The binder covers a mostly helical face of a NifU-like domain-containing protein from Streptosporangiaceae, where a leucine-rich patch is bordered by acidic side chains and a loop with exposed backbone. It is a minibinder of 77 residues, with its first helix across the patch and its second and third reaching the edges. All structures here are modeled, and the effects on binding are computed estimates that no experiment has tested.

Target sequence: MSERLHRIEALLEEADAATIELVTELLDLYGEGLERVMATVDEEQAARLAADELVGSLLLLHDLHPLDRDARLQAVLAGGSAELLAVEEGRVRLRMRPAGCGTAAAAAALRRAVLDAVPEVDEVEVEVGDATLIPVESLTVRRAAAP

Starting binder: MSAPLRRLLALLYFTRFDYFPVLRLARAEAAGRIGPAEARRRKRRALRRFERRFRARGLGDSPFARRLRREMRRRAA

Folding the sequences together gives this model.
């Protein structure tokens, strides 16, 4: 799998506009197929499919992940590592507790985790400070524009 | 998530959610469905959003990253 991903990336780096258009059309075709597959599974099956790294990523790419954007964001934050400060038109602001010498690495990992789980987001800002973990209920009050 | 998968998904996301919307704007402008001034405004907004998202992914100044930014700017011009 990893070697295939590297070959695909290399080909995309060389791709012209016509090739990128072809790739997009193929992605749309496979996305339609995946949508039909997801329509045949129940909630438990969908969750198991989404838990797989590759399958979950493909579901997310095609907007077929069983969790919506807010639920995916809350799932990343449920570990208690950070609190949500704001969600404004594709910008997510978080506050995390200091991790000593590893604070910069922890902030980078948190940013990556949010971007991986919520690719609709334009940017993620992470503040380091005395975090008070906010209840998950308060996170569901914020509304964000749908993609 | 593995770094190769993260990079591939970022490329596919940019293609699907940043590049192709600009292509559609260019097609709509050519077909007369939107005027040149509105098309330019939407293309510039899309370019700014793309550059923010691209920077957030940490793709850097690799040869690929520079090519993608050039192509996006060309289409948004």
């Amino acid at each position: 799998m990893s070697e295939r991903l590297h070959r695909i990336e290399a080909l995309l780096e060389e791709a012209d506009a016509a090739t990128i258009e072809l790739v997009t059309e193929l992605l749309d075709l496979y996305g339609e197929g995946l949508e039909r597959v997801m329509a045949t599974v129940d909630e438990e099956q969908a969750a198991r499919l989404a838990a797989d790294e590759l399958v979950g990523s493909l579901l997310l790419l095609h907007d077929l992940h069983p969790l919506d954007r807010d639920a995916r964001l809350q799932a990343v934050l449920a570990g208690g590592s950070a609190e949500l400060l704001a969600v404004e038109e594709g910008r997510v602001r978080l506050r995390m507790r200091p991790a000593g010498c590893g604070t910069a690495a922890a902030a980078a990992a948190l940013r990556r985790a949010v971007l991986d789980a919520v690719p609709e987001v334009d940017e993620v800002e992470v503040e380091v400070g005395d975090a008070t973990l906010i209840p998950v209920e308060s996170l569901t009050v914020r509304r964000a524009a749908a993609p | 998530m593995s770094a190769p998968l993260r990079r591939l998904l970022a490329l596919l996301y940019f293609t699907r959610f940043d590049y192709f919307p600009v292509l559609r704007l260019a097609r709509a402008e050519a077909a007369g469905r939107i005027g040149p001034a509105e098309a330019r405004r939407r293309k510039r907004r899309a370019l700014r959003r793309f550059e923010r998202r691209f920077r957030a992914r940490g793709l850097g100044d690799s040869p690929f990253a520079r090519r993608l930014r050039r192509e996006m700017r060309r289409r948004a011009a």

Each mutant is made from the best design so far, and mutated positions always belong to the binder.

Predicted binding is reduced after R to M at position 7. In the first helix, R7 lies against target E9 and forms a salt bridge with it. Methionine cannot pair with that charge, which may explain the loss, but the mutant has no reliable modeled placement to inspect. R7 stays.

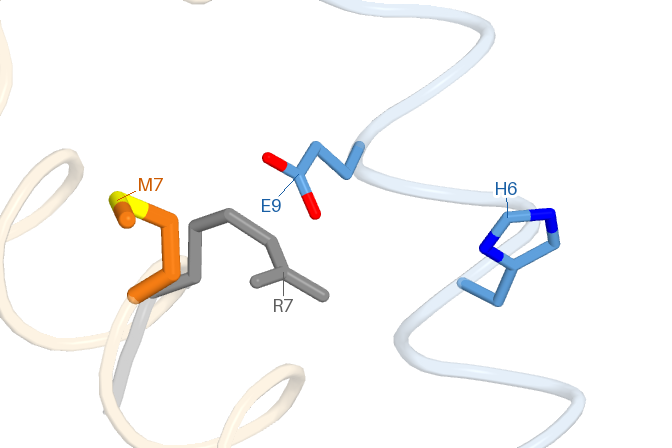
R to M at position 7, with the old side chain in gray, the new one in orange, and target H6 and E9 in blue. Dashes in these pictures mark polar contacts in a single prediction; a bond that most other predictions lack is treated as absent in the text.

If R to Y at position 57 is applied, binding is expected to go down. From the second helix, R57 rests on target L115 and hydrogen-bonds to the backbone of target P119. A rigid ring probably cannot reproduce that reach, though the mutant complex is too uncertain to tell.

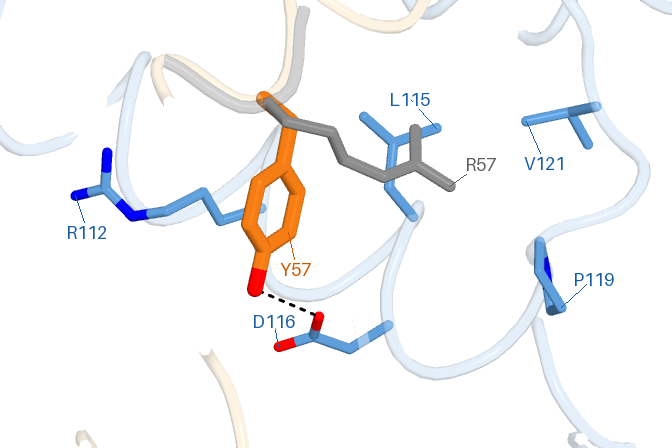
R to Y at position 57, with target R112, L115, D116, P119 and V121.

After R to K at position 75, the computed affinity is about the same. R75, in the third helix, only grazes target A17, and lysine keeps the charge without finding a steady partner. There seems to be little at stake here, and the arginine is retained.

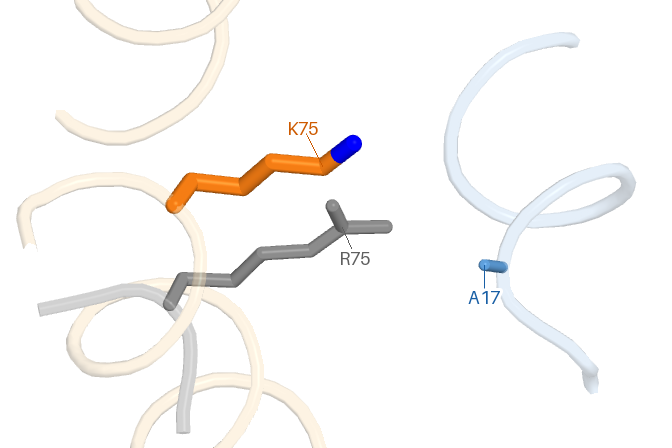
R to K at position 75, with target A17.

Taken on its own, R to A at position 52 appears roughly neutral for predicted binding. This second-helix arginine gives up a salt bridge to target D122, and alanine hardly reaches the surface. The bridge may be dispensable because binder R49 and R53 also pair with D122. The starting design remains the best so far.

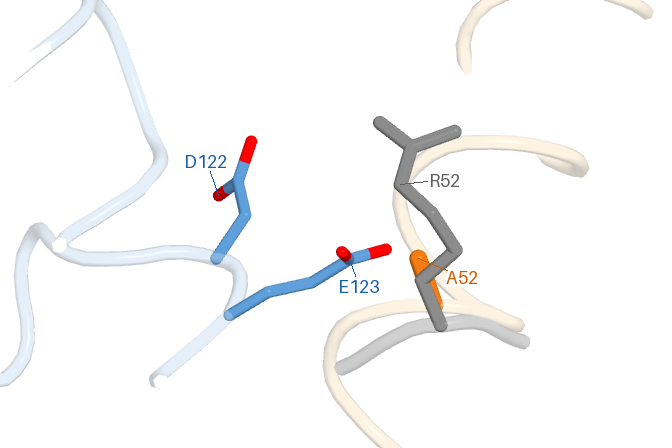
R to A at position 52, with target D122 and E123.

The mutant with P to R at position 63 has higher predicted affinity than the best design so far. The proline, in the third helix, has no lasting target contact, whereas arginine forms salt bridges with target E13 and E14. An idle position now complements an acidic edge, the likely source of the gain. R63 is carried forward.

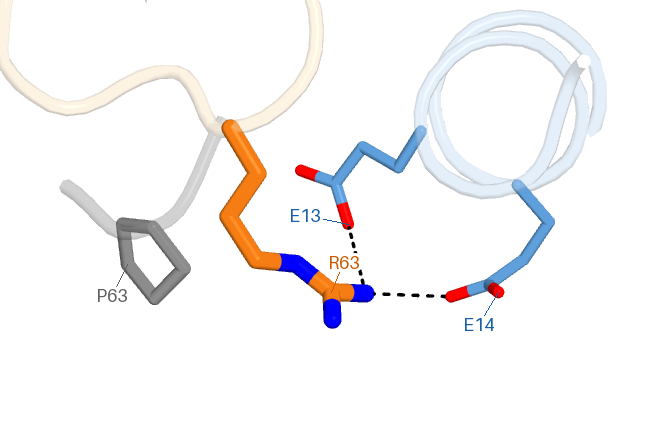
P to R at position 63, with target E13 and E14.

Modeled binding is reduced after R to L at position 16. In the current design, this first-helix arginine touches target L27 and H62 and pairs with target D28. Leucine sits against target L27 and L61, but that nonpolar contact apparently does not repay the lost salt bridge. The mutation is set aside.

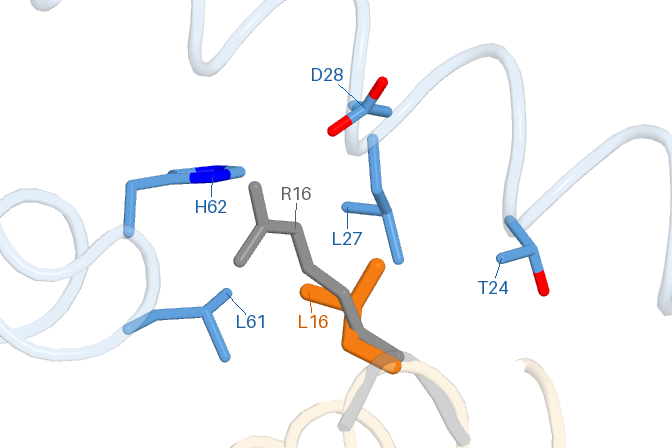
R to L at position 16, with target T24, L27, D28, L61 and H62.

If L to I at position 12 is applied, binding is predicted to drop sharply. Binder L12 projects from the first helix onto target L27 and L61, within the hydrophobic patch. With isoleucine, no dependable complex emerges. Since both residues are nonpolar and equal in size, branching next to the backbone may be the difficulty.

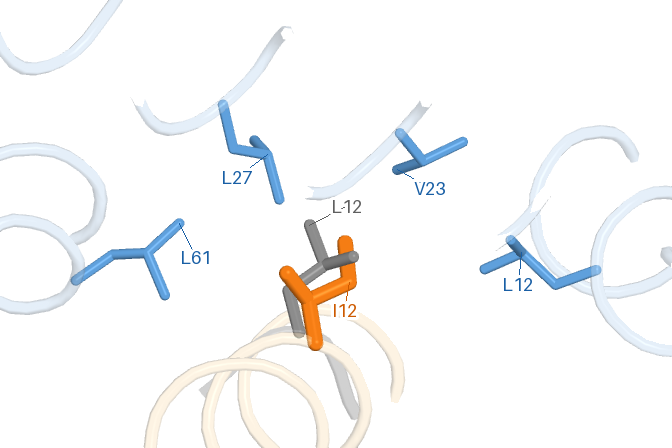
L to I at position 12, with target L12, V23, L27 and L61.

After S to Y at position 2, the computed affinity is far lower. S2 lies in the loop before the first helix and makes a backbone hydrogen bond to target E53. The mutant cannot be placed with confidence, and that bond alone does not explain so large an effect. Serine stays.

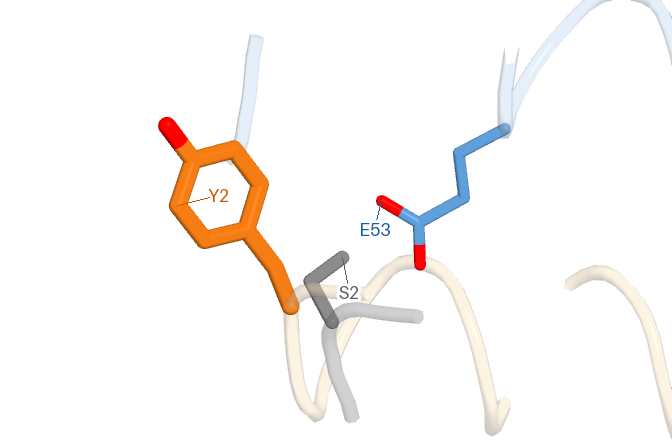
S to Y at position 2, with target E53.

On its own, T to V at position 15 appears to favor binding in the model. Threonine, in the first helix, only brushes target I20 and T24, while valine settles against target T24 and L27. Exchanging a hydroxyl for a methyl keeps the shape and plausibly suits this largely nonpolar spot. Contacts shift elsewhere too, with binder F20 now meeting target D28. V15 is kept.

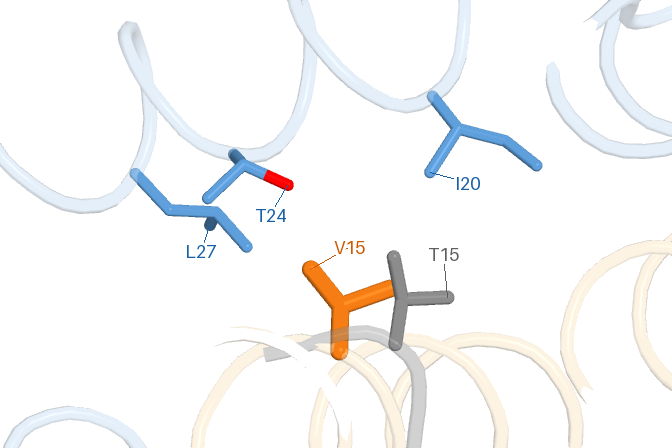
T to V at position 15, with target I20, T24 and L27.

The mutant with R to H at position 16 has much lower predicted affinity than the best design so far. R16 now lies against target L61 and H62, hydrogen-bonding to H62 and the L61 backbone. Histidine makes only glancing contacts, probably being too short for those bonds and too polar to compensate by packing.

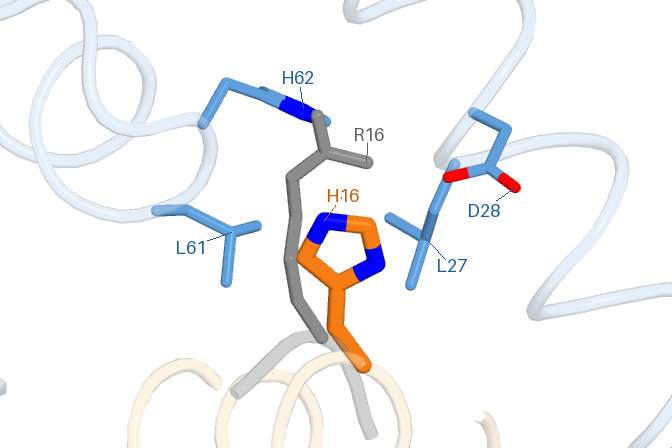
R to H at position 16, with target L27, D28, L61 and H62.

Predicted binding is reduced after L to Y at position 12. Tyrosine keeps the contacts with target L27 and L61 and even adds a hydrogen bond to target D28. However, binder L9 leaves target S57 and binder M1 shifts away from target E53, suggesting that the larger ring disturbs how the helix sits.

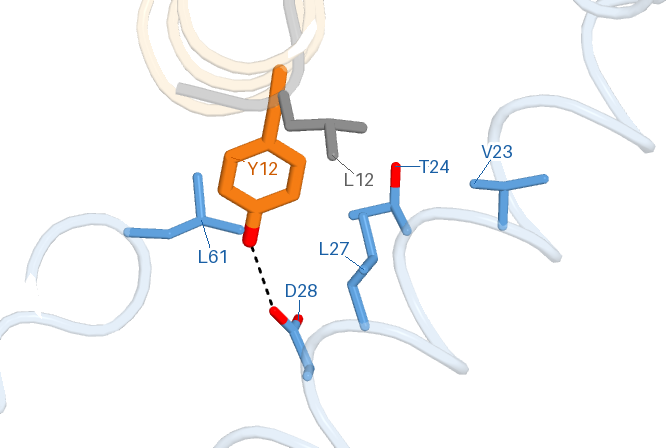
L to Y at position 12, with target V23, T24, L27, D28 and L61.

If L to S at position 12 is applied, binding is expected to fall steeply. Serine still touches target L61 but loses target L27, presumably leaving a hydrophobic space underfilled. Together with isoleucine and tyrosine, this points to a preference for leucine's particular shape, and binder L12 stays.

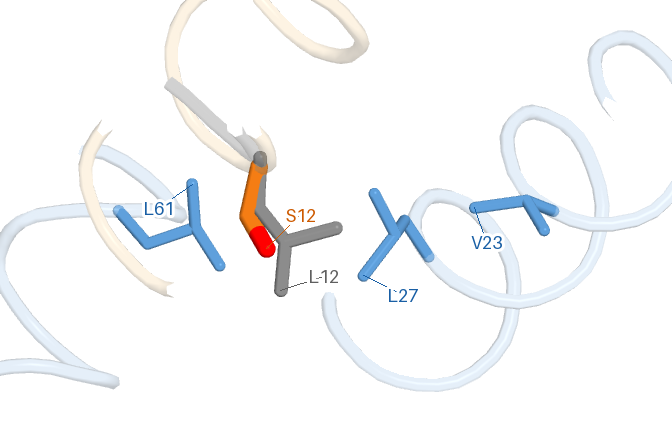
L to S at position 12, with target V23, L27 and L61.

After F to W at position 17, the computed affinity is higher. Phenylalanine, in the first helix, scarcely meets target L61. Tryptophan hydrogen-bonds to that residue's backbone and lies against target H62 and D63, so its larger ring and NH donor both seem useful. W17 is carried forward, and in this design neighboring binder R16 no longer packs against target H62.

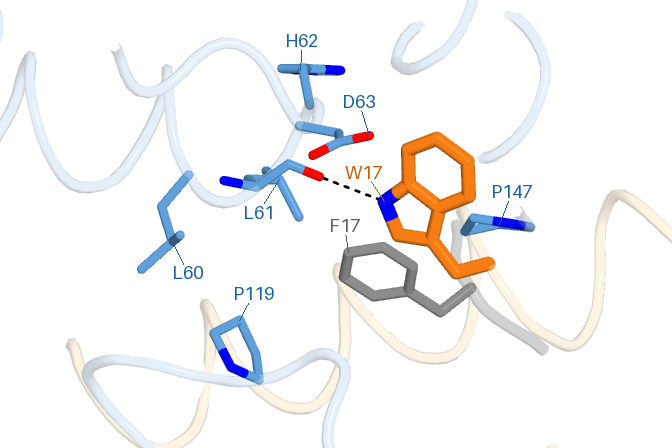
F to W at position 17, with target L60, L61, H62, D63 and P119.

Made alone in this new background, R to L at position 16 appears to favor predicted binding. R16 by now only skims the target, whereas leucine nestles against target L27, L61 and H62. The mutation that earlier cost a salt bridge now replaces a largely disengaged side chain, which probably explains the reversal, although second-helix contacts also rearrange. L16 is kept.

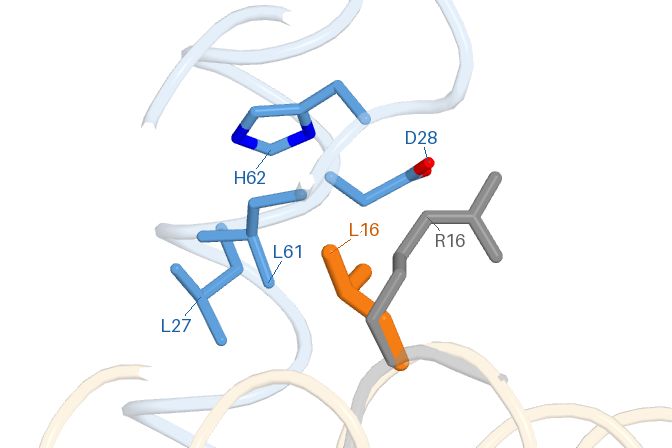
R to L at position 16, with target L27, D28, L61 and H62.

The mutant with Y to D at position 13 has lower predicted affinity than the best design so far. From the first helix, Y13 spans target L61, P119 and E120 and hydrogen-bonds to the E120 backbone. Aspartate keeps only a faint contact with L61, and its charge is probably unwelcome on this acidic target. Y13 stays.

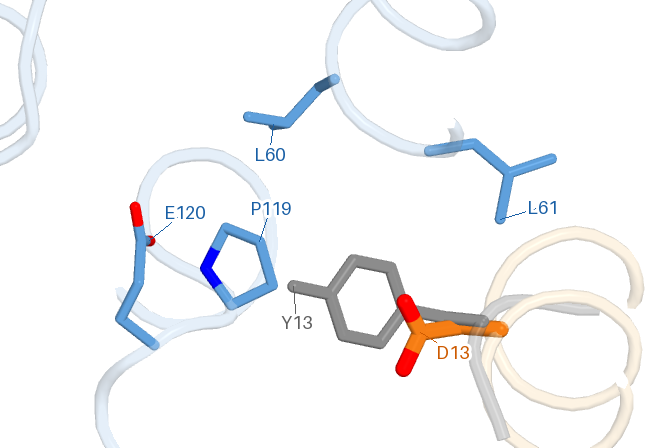
Y to D at position 13, with target L60, L61, P119 and E120.

Modeled binding is reduced after L to H at position 23. The first-helix leucine lightly touches target E21 and T24, and histidine makes fuller contact with E21. The contacts do not explain the decline, and leucine is retained.

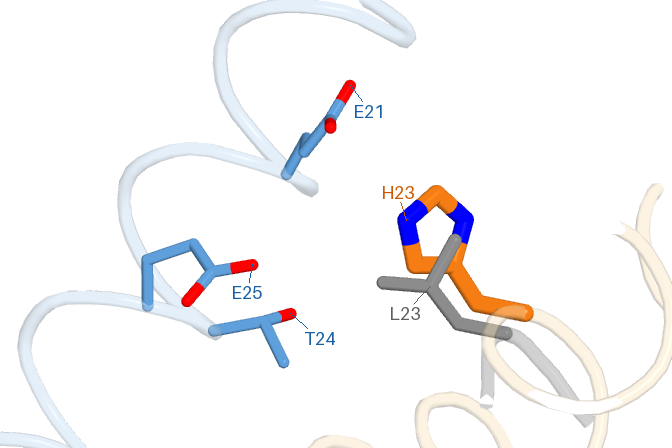
L to H at position 23, with target E21, T24 and E25.

If F to I at position 20 is applied, binding is predicted to go down. The first-helix ring covers target T24 and D28, while isoleucine reaches only T24. Binder V15 also loses its packing against target T24 and L27, as does binder L16 against target H62, so F20 may help seat its neighbors. It stays.

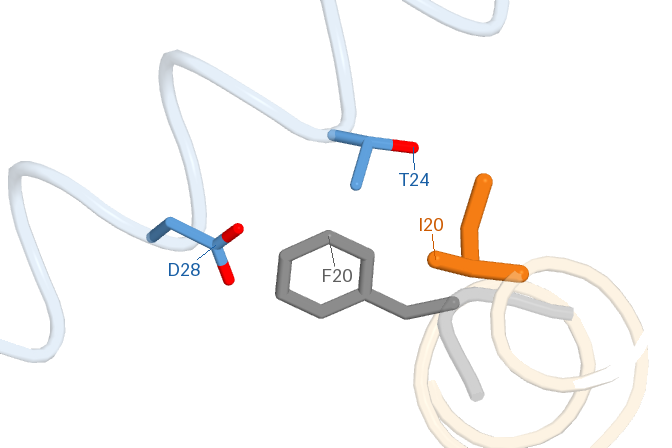
F to I at position 20, with target T24 and D28.

After R to L at position 53, the computed affinity is far lower. R53 reaches from the second helix to hydrogen-bond with the backbone of target P119 and V121. Leucine preserves the contact with target D122, but its side chain has no donor, and binder R57 also loses its bond to the D122 backbone. The hold on this loop seems to depend on hydrogen bonding.

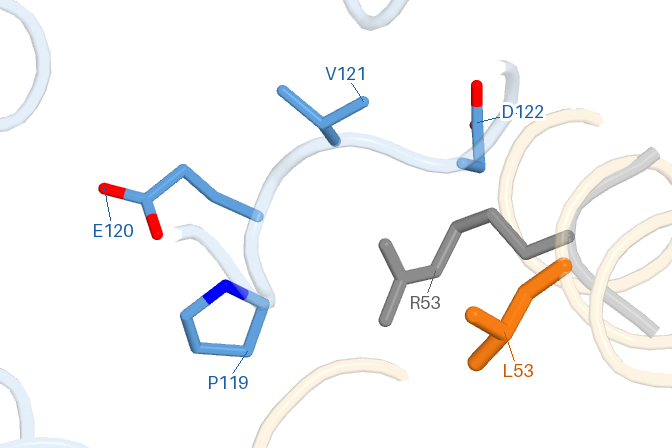
R to L at position 53, with target P119, E120, V121 and D122.

Taken on its own, L to P at position 68 appears to disfavor binding strongly in the model. Leucine rests on target I20, and proline makes no persistent contact. Lacking a backbone NH, proline may also distort the third helix, which could account for contacts lost as far away as binder R53 and R57. L68 stays.

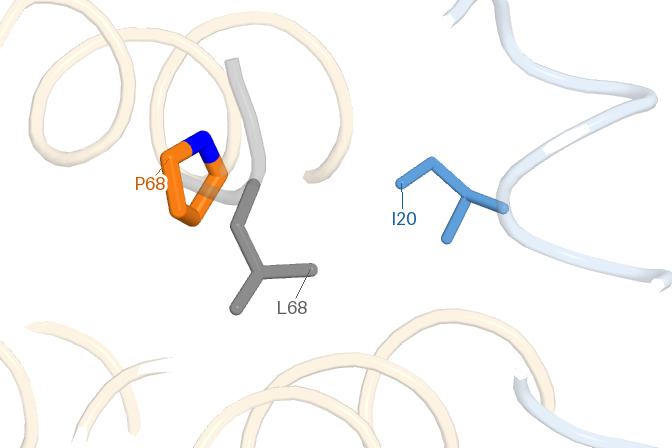
L to P at position 68, with target I20.

The best design overall combines P to R at position 63, T to V at position 15, F to W at position 17 and R to L at position 16. It is predicted to bind far better than the starting design, and its interface is modeled with confidence.

Final binder: MSAPLRRLLALLYFVLWDYFPVLRLARAEAAGRIGPAEARRRKRRALRRFERRFRARGLGDSRFARRLRREMRRRAA

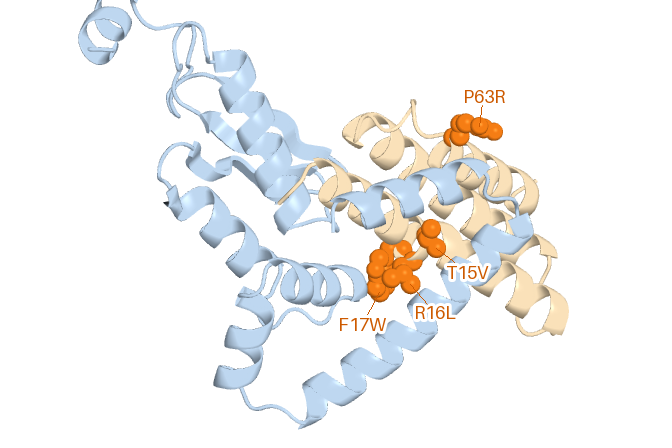
The whole final complex, with the target in pale blue, the binder in pale orange, and side chains that differ from the start as orange spheres.

The predictions favor a first helix that fits closely over target T24, L27 and L61, with leucine at binder position 12, valine at 15 and phenylalanine at 20. Tyrosine at 13 and tryptophan at 17 extend that packing while hydrogen-bonding to target backbone. Position 16 depends on its surroundings: arginine is preferred while it makes polar contacts, and leucine once V15 and W17 are present.

Around this core, the predictions favor arginines at binder positions 7 and 63 for target E9, E13 and E14, and at 53 and 57 for the target backbone from P119 to D122. Leucine at 68 covers target I20, while positions 52 and 75 tolerate the substitutions tried. The changes to avoid, by these predictions, are reshaping binder L12, shrinking the aromatics at 13 and 20, removing the arginines at 7, 53 or 57, and introducing tyrosine at 2, histidine at 16 or 23, or proline at 68.